Substitutions in a nanobody designed against an Anaerococcus transcriptional regulator

Target, a helix-turn-helix transcriptional regulator from Anaerococcus: MKEGRFKGVVVIEKVNKRLGNKLRRLRENNGKTQKSLSELFGISVSAISMYETGYRVPSDDIKKKYAAYFNVPVGDIFFAD

Starting nanobody, numbered sequentially along the chain: DVQLVESGGGLVQPGGSLRLSCAASGDIFGVTVYGWYRQAPGKQRELVATIFNGGPTGYADSVKGRFTISRDNAKNTVYLQMNSLRPEDTAVYYCNAIRGSRYRPSIDYWGQGTLVTVSS

Predicted complex (target, then binder):
């Protein structure tokens, strides 16, 4: 039995958690804390934490900040596997 | 290597305005974020504003609505427009450039600072 049929919930959660882990690794590899990155982006530390745990996907404006800061195309971070 | 030179500081009355400039030169094409920081006597250096490649900006809560960061790519210059200045804005203002990277720690570059004094 494949879980793909009700994957709307499971796939979204896996994509969010996989995206969250990718964002966490980008930050950690760059040597920034959640606090310092939140200050650079002008947002709360809790927002960064929610992105990295996968509970929330960044808005388009915040996606642009991630892409610009880490010098990676936005699609490579947010829309590619 | 990146060189940053600030200018535009000075003495200004409360409620006044100043525009700071930061001229960037050297190996600047890898810079991903420019920022303004400030340090008042006896205090820690604090972030004031950032501007990212592509235009997004960020601000400290203490300056939102009063300060505006911008850049002129043709002149490789970053600006901080400071309006409605208060005595607590008195500080040395530093330009910062960050070379961000996907796979390794970022590299920060700093200017020499320019003094802003807000006093009657």
């Amino acid at each position: 039995m494949k879980e793909g049929r009700f994957k709307g919930v499971v796939v979204i959660e896996k994509v969010n958690k996989r995206l969250g882990n990718k964002l966490r690794r980008l930050r950690e590899n760059n040597g920034k804390t959640q606090k310092s990155l939140s200050e650079l982006f002008g947002i709360s530390v809790s927002a960064i934490s929610m992105y990295e745990t996968g509970y929330r996907v960044p808005s388009d404006d915040i996606k642009k900040k991630y892409a610009a800061y880490f010098n990676v195309p936005v699609g490579d971070i947010f829309f590619a596997d | 290597d990146v060189q940053l030179v600030e200018s535009g500081g000075g003495l200004v009355q409360p409620g006044g305005s100043l525009r700071l400039s930061c001229a960037a030169s050297g190996d600047i094409f890898g810079v991903t974020v420019y920022g303004w920081y400030r340090q008042a006597p006896g205090k820690q250096r604090e972030l004031v504003a950032t501007i990212f490649n592509g235009g997004p900006t960020g601000y400290a809560d203490s300056v939102k609505g009063r300060f505006t960061i911008s850049r002129d790519n043709a002149k490789n210059t970053v600006y901080l427009q400071m309006n409605s200045l208060r005595p607590e804005d008195t500080a040395v203002y530093y330009c910062n450039a960050i070379r961000g990277s996907r796979y390794r720690p970022s590299i920060d570059y700093w200017g020499q600072g320019t003094l802003v004094t807000v006093s009657s």

All structures and changes in binding described here were predicted by computation, and none was measured.

(1) The first candidate made R104K and S106R in CDR3 of the starting design, the initial parent. R104 had grazed target N29 and N30, and S106 had formed a backbone-to-backbone hydrogen bond with target N30. Predicted binding was weaker, and the parent was kept. The complex could not be modelled reliably, but a long arginine may have fitted poorly where the loop ran close to the target.

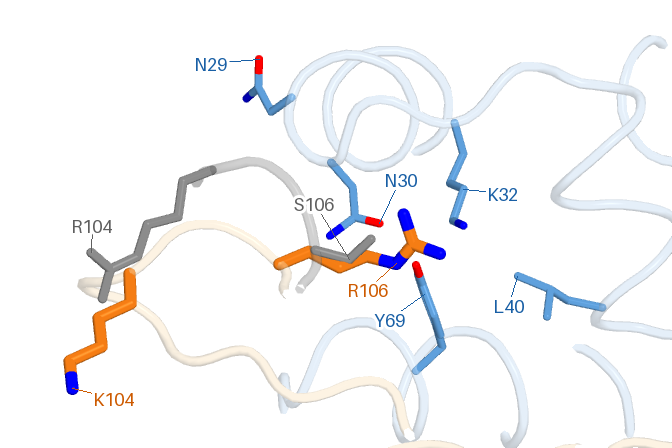
R104K and S106R laid onto the parent's pose near target N29, N30 and K32, with old side chains gray, new ones orange and target residues blue. The close-ups each come from a single predicted structure, whose polar contacts are dashed; some don't hold up in repeat predictions, and the text doesn't count them.

(2) P56F in CDR2 was combined with I98Y in CDR3. P56 had rested against target K65, and I98 against target L40 and Y69. The pair gave a predicted loss and was dropped. No dependable structure emerged, though either aromatic ring could have crowded a site that had held a compact nonpolar residue.

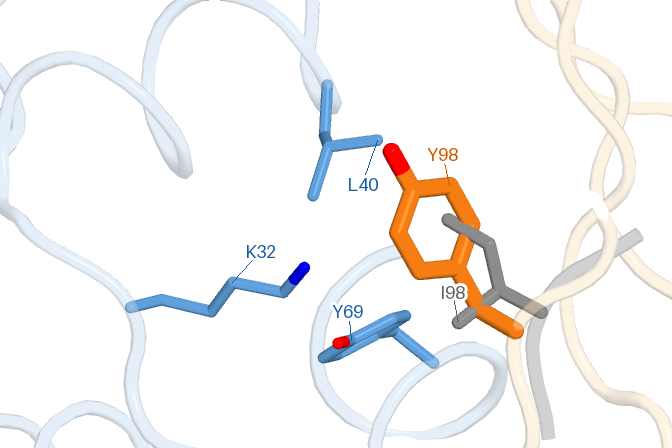
I98Y with target K32, L40 and Y69.

(3) This candidate carried N53Y in CDR2 with G100Q and R102H in CDR3. N53 had brushed target A68, G100 had lightly touched target N30, Y69 and N71, and R102 had lain against target L26 and V72. Predicted affinity was much lower, so the parent stood. The new contacts were uncertain. Enlarging two residues already close to the target may have left too little room.

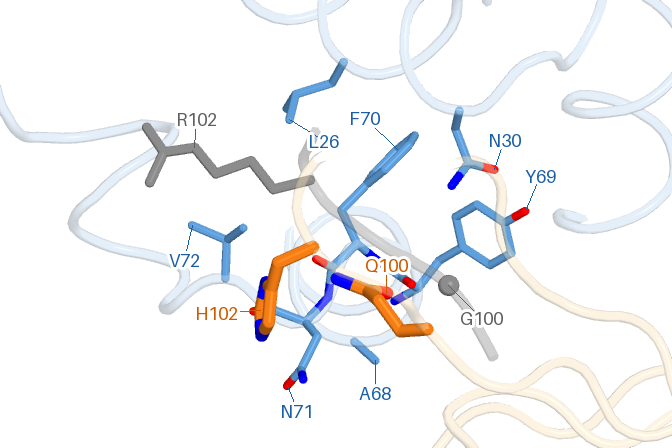
G100Q and R102H laid onto the parent's pose near target L26, N30, Y69 and V72.

(4) F52E in CDR2 was paired with I98P. F52 had nestled among target L40, F41, K65, A68 and Y69, next to the patch covered by I98. The candidate was far less likely to bind, by the model, and was discarded. Its position on the target was unresolved. Glutamate would put a charge into a largely hydrophobic site, and proline could distort the base of CDR3.

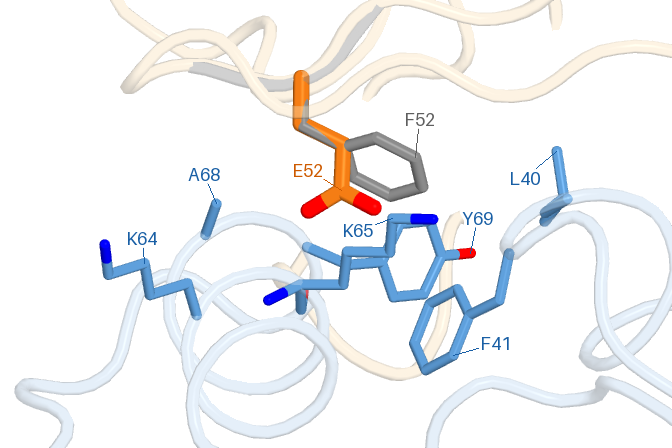
F52E laid onto the parent's pose among target L40, F41, K65, A68 and Y69.

(5) F52H changed the same ring, alongside S101T in CDR3, where the serine's backbone had hydrogen-bonded to target N30. A large predicted loss followed, and neither substitution was kept. No reliable pose was found. Histidine is smaller and more polar than phenylalanine, which may have suited the surface around target L40 and F41 poorly.

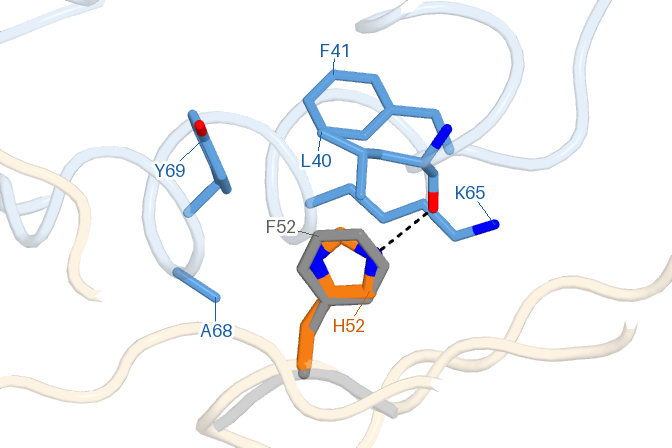
F52H with target L40, F41, K65, A68 and Y69.

(6) F52W and S101L placed larger hydrophobic residues at those two sites, one beside target L40 and F41 and the other beside target N30. They were predicted to impair binding severely, and the parent remained. The modelled arrangement was again doubtful. Tryptophan may have exceeded the space available, although leucine at 101 could also have been responsible.

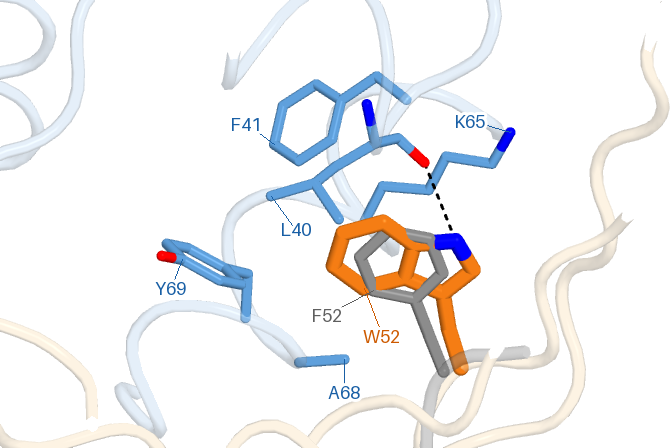
F52W with target L40, F41, K65, A68 and Y69.

(7) I98L and R102G altered the CDR3 residues that had contacted target L40 and Y69, and target L26 and V72, respectively. Predicted affinity was lower, and both were set aside. With no trustworthy structure, the cause could only be inferred: glycine leaves no side chain to cover target L26 and V72, and leucine branches differently from isoleucine.

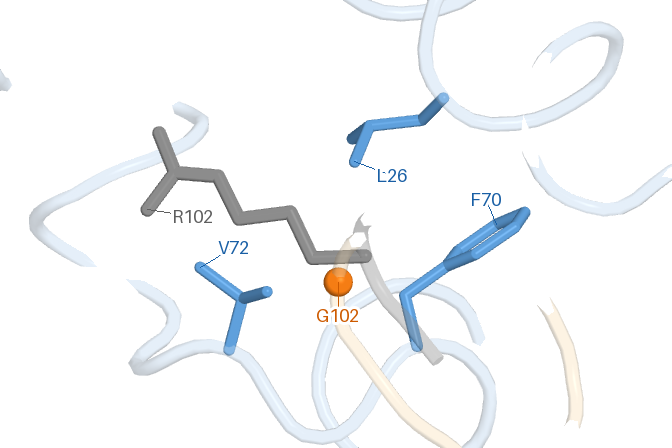
R102G with target L26, F70 and V72.

(8) F52S replaced the ring beside target L40, F41 and Y69, while R104Y replaced the arginine that had skimmed target N29 and N30. The result was a predicted loss, leaving the parent unchanged. The candidate had no well-defined placement. Serine would probably leave the hydrophobic patch uncovered, though the tyrosine's share of the loss was unknown.

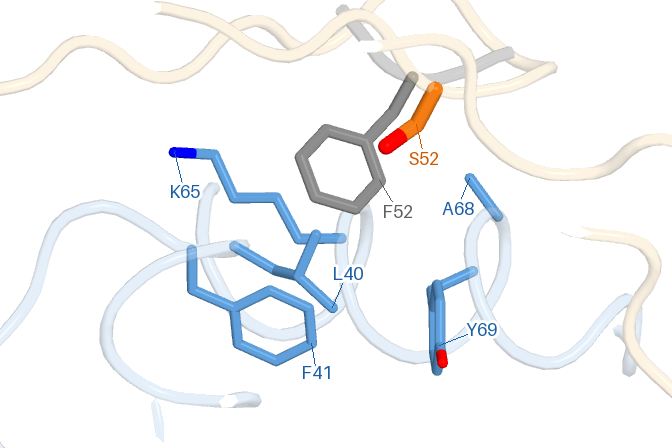
F52S with target L40, F41, K65, A68 and Y69.

(9) T32Y in CDR1 was combined with T50V in CDR2. T32 had hydrogen-bonded to the backbone of target Y69 and touched target Y69 and N71. T50 had lain against target L40 and bonded to its backbone. Predicted binding was much weaker, and the candidate was rejected. Its contacts could not be established, but valine lacks threonine's hydroxyl, and tyrosine may have been too long to sit near the target backbone.

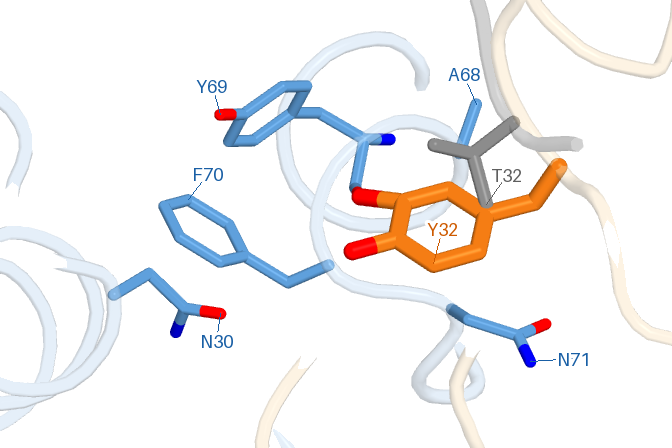
T32Y with target A68, Y69, F70 and N71.

(10) T32Y appeared again, now with neighbouring V33L. Both original residues had contacted target Y69. This candidate was much less likely to bind, by the model, and did not replace the parent. No credible pose was obtained. Two large losses sharing T32Y suggested that bulk was unwelcome at 32, although that substitution was never tested alone.

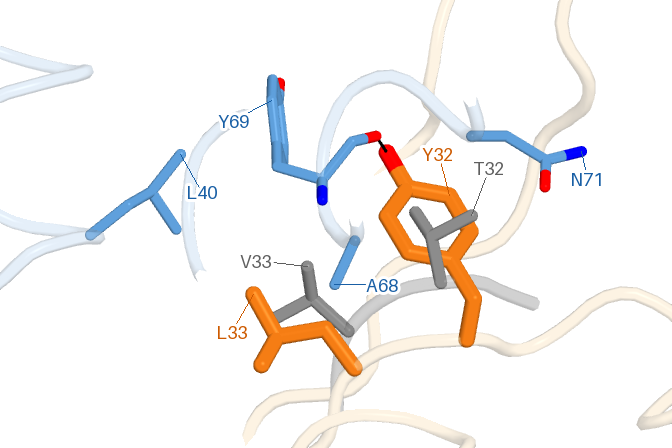
T32Y and V33L with target L40, A68, Y69 and N71.

(11) P56L and R102T changed the proline against target K65 and the arginine against target L26 and V72. The pair gave a predicted gain and became the parent. L56 reached target D61 and K64 as well as K65. T102 retained contact with target V72 and hydrogen-bonded to the backbone of target F70, while binder D108 gained a salt bridge with target K32. Leucine probably covered more of the helix, including the nonpolar stems of its lysines, and the short threonine may have let CDR3 settle closer. Their contributions could not be separated.

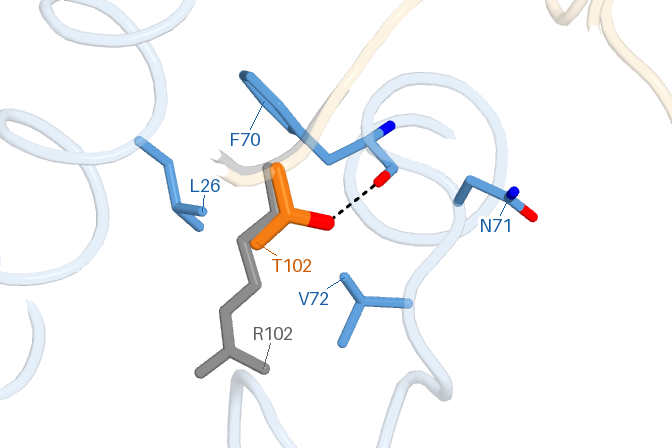
R102T with target L26, F70, N71 and V72.

(12) T102I and S106H were made in the new parent. T102 had the contacts just described, and S106 had hydrogen-bonded to target N30 and Y69, including a backbone-to-backbone bond with N30. Predicted binding was essentially unchanged, so the parent was retained. I102 touched target L26 and V72 and bonded through its backbone to that of target F70. H106 bonded to target N30 and the backbone of target Y69, and leaned on Y69. Binder S101 lost its bond to target N30, and the D108 salt bridge disappeared, perhaps offsetting the added packing.

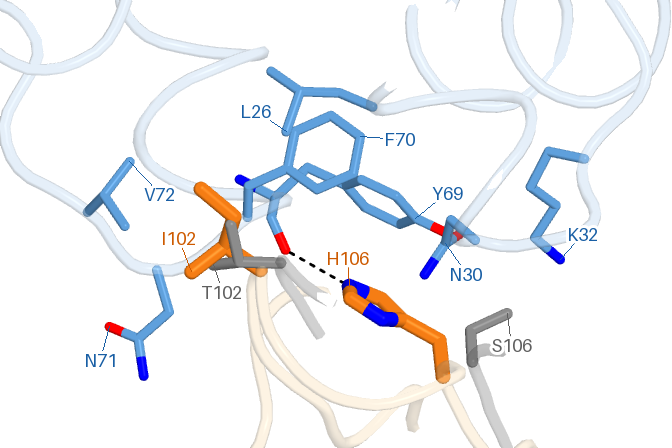
T102I and S106H with target L26, N30, Y69, F70 and V72.

(13) L56H replaced the leucine spanning target D61, K64 and K65, and S106R replaced the serine bonded to target N30 and Y69. Predicted affinity fell sharply, and neither was carried forward. The geometry remained uncertain. Histidine may have matched the lysine stems less well, and arginine at 106, now present in two losses, may have been repelled by nearby target K32.

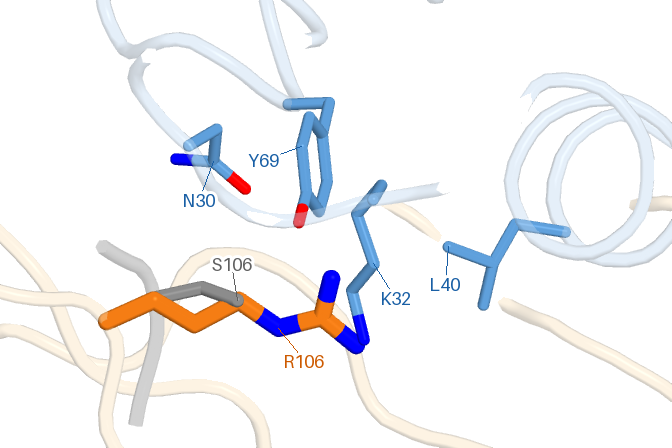
S106R laid onto the parent's pose near target N30, K32, L40 and Y69.

(14) T32N was paired with N53P. T32 had contacted target Y69 and N71, with a bond to the Y69 backbone, and N53 had only grazed target A68. The substitutions were predicted to improve binding, and this candidate became the parent. Both new residues rested on target A68, and N32 hydrogen-bonded to its backbone. Binder T102 added bonds to the backbones of target F70 and N71. Meanwhile binder F52 left target A68, binder I98 left target L40, and binder S106 lost its backbone-to-backbone bond with target N30. A closer fit around the small alanine, possibly with a stiffer CDR2, may have outweighed these losses.

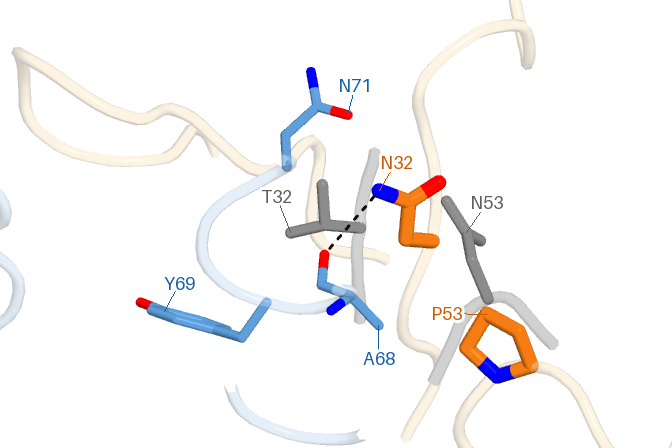
T32N and N53P with target A68, Y69 and N71.

(15) This candidate combined L56Y, S101R and S106F. L56 had covered target D61, K64 and K65, the S101 backbone had bonded to target N30, and S106 had bonded to target N30 and Y69. The predicted loss was large, and the parent stayed. No convincing complex was produced. All three side chains grew, and phenylalanine could not supply the side-chain hydrogen bonds available to serine or histidine at 106.

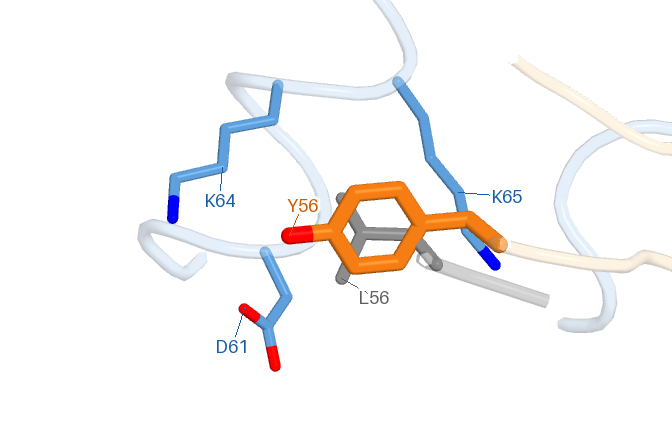
L56Y with target D61, K64 and K65.

(16) G100M and R104Q both lay in CDR3. G100 had made glancing contact with target Y69 and N71, and the R104 backbone had bonded to target N30. Predicted binding was far weaker, and the pair was dropped. The new contacts were indeterminate. As with glutamine earlier, a side chain at 100 may have crowded the target or disfavored a turn that glycine allowed.

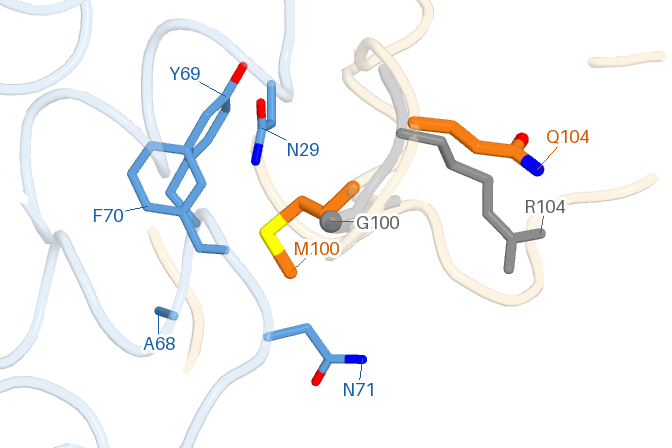
G100M and R104Q with target N29, Y69, F70 and N71.

(17) F29S, G58S and Y103G changed one residue in each CDR. Binder F29 had no persistent target contact, G58 had skimmed target F41, G42 and K65, and Y103 had brushed target N29. Predicted affinity was higher, and all three were kept. S58 hydrogen-bonded to the backbone of target L40, while binder T50 lost both its bond and its packing there. Binder N32 gained a bond to target N71, and binder T102 reached target L26 but lost its backbone-to-backbone bond with target F70. S58 may have offered a better-placed hydroxyl than T50. Binder S29 and G103 made no new contacts, so any part they played was unexplained.

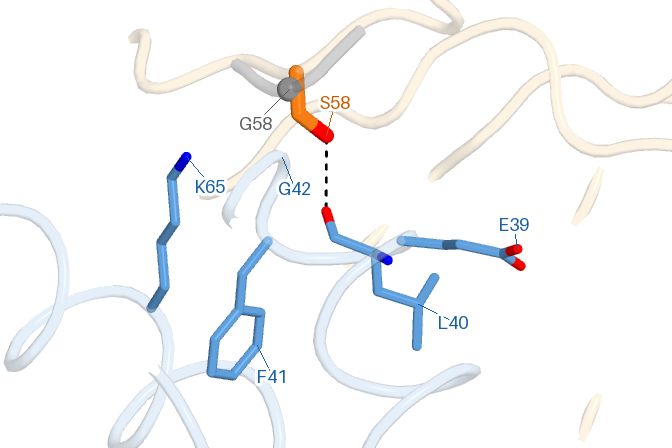
G58S with target E39, L40, F41, G42 and K65.

Candidate 17 was the best design overall, carrying F29S, T32N, N53P, P56L, G58S, R102T and Y103G. Its interface was modelled with confidence, and its predicted binding was much stronger than that of the starting design.

Final nanobody: DVQLVESGGGLVQPGGSLRLSCAASGDISGVNVYGWYRQAPGKQRELVATIFPGGLTSYADSVKGRFTISRDNAKNTVYLQMNSLRPEDTAVYYCNAIRGSTGRPSIDYWGQGTLVTVSS

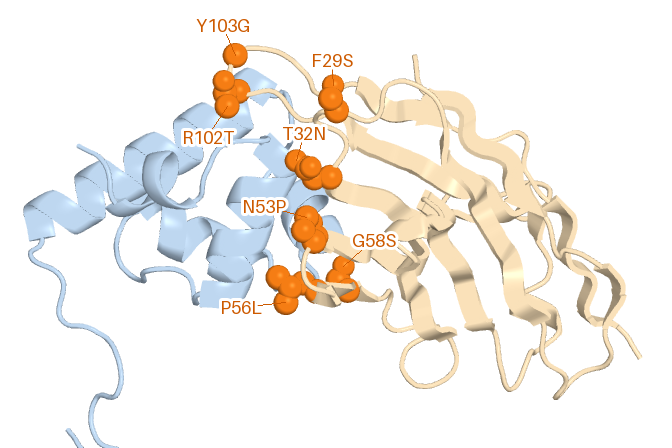
The final complex, with the target pale blue, the binder pale orange and side chains that differ from the start as orange spheres.

Because substitutions were always made in groups, the preferences at single positions remained inferences. The predictions favored hydrophobic cover for target L40, F41, A68 and Y69, supplied by binder V33, L47, F52, P53 and I98. They also favored leucine at binder 56 against target D61, K64 and K65, and a β-branched threonine or isoleucine at binder 102 against target L26 and V72. Around this packing, they favored short polar side chains: binder N32 for target A68 and N71, S58 for the target L40 backbone, and S106 for target N30, where histidine was also tolerated. Backbone bonds from binder T57 to target K65, and from binder S101 and R104 to target N30, completed the interface.

The predictions argued against replacing binder F52, I98, G100, S101 or R104, since every candidate that did so lost ground. They likewise disfavored tyrosine at binder 32 or 53, aromatic rings at 56, and arginine or phenylalanine at 106. Overall, they favored an intact hydrophobic core bordered by compact residues able to reach the target's backbone.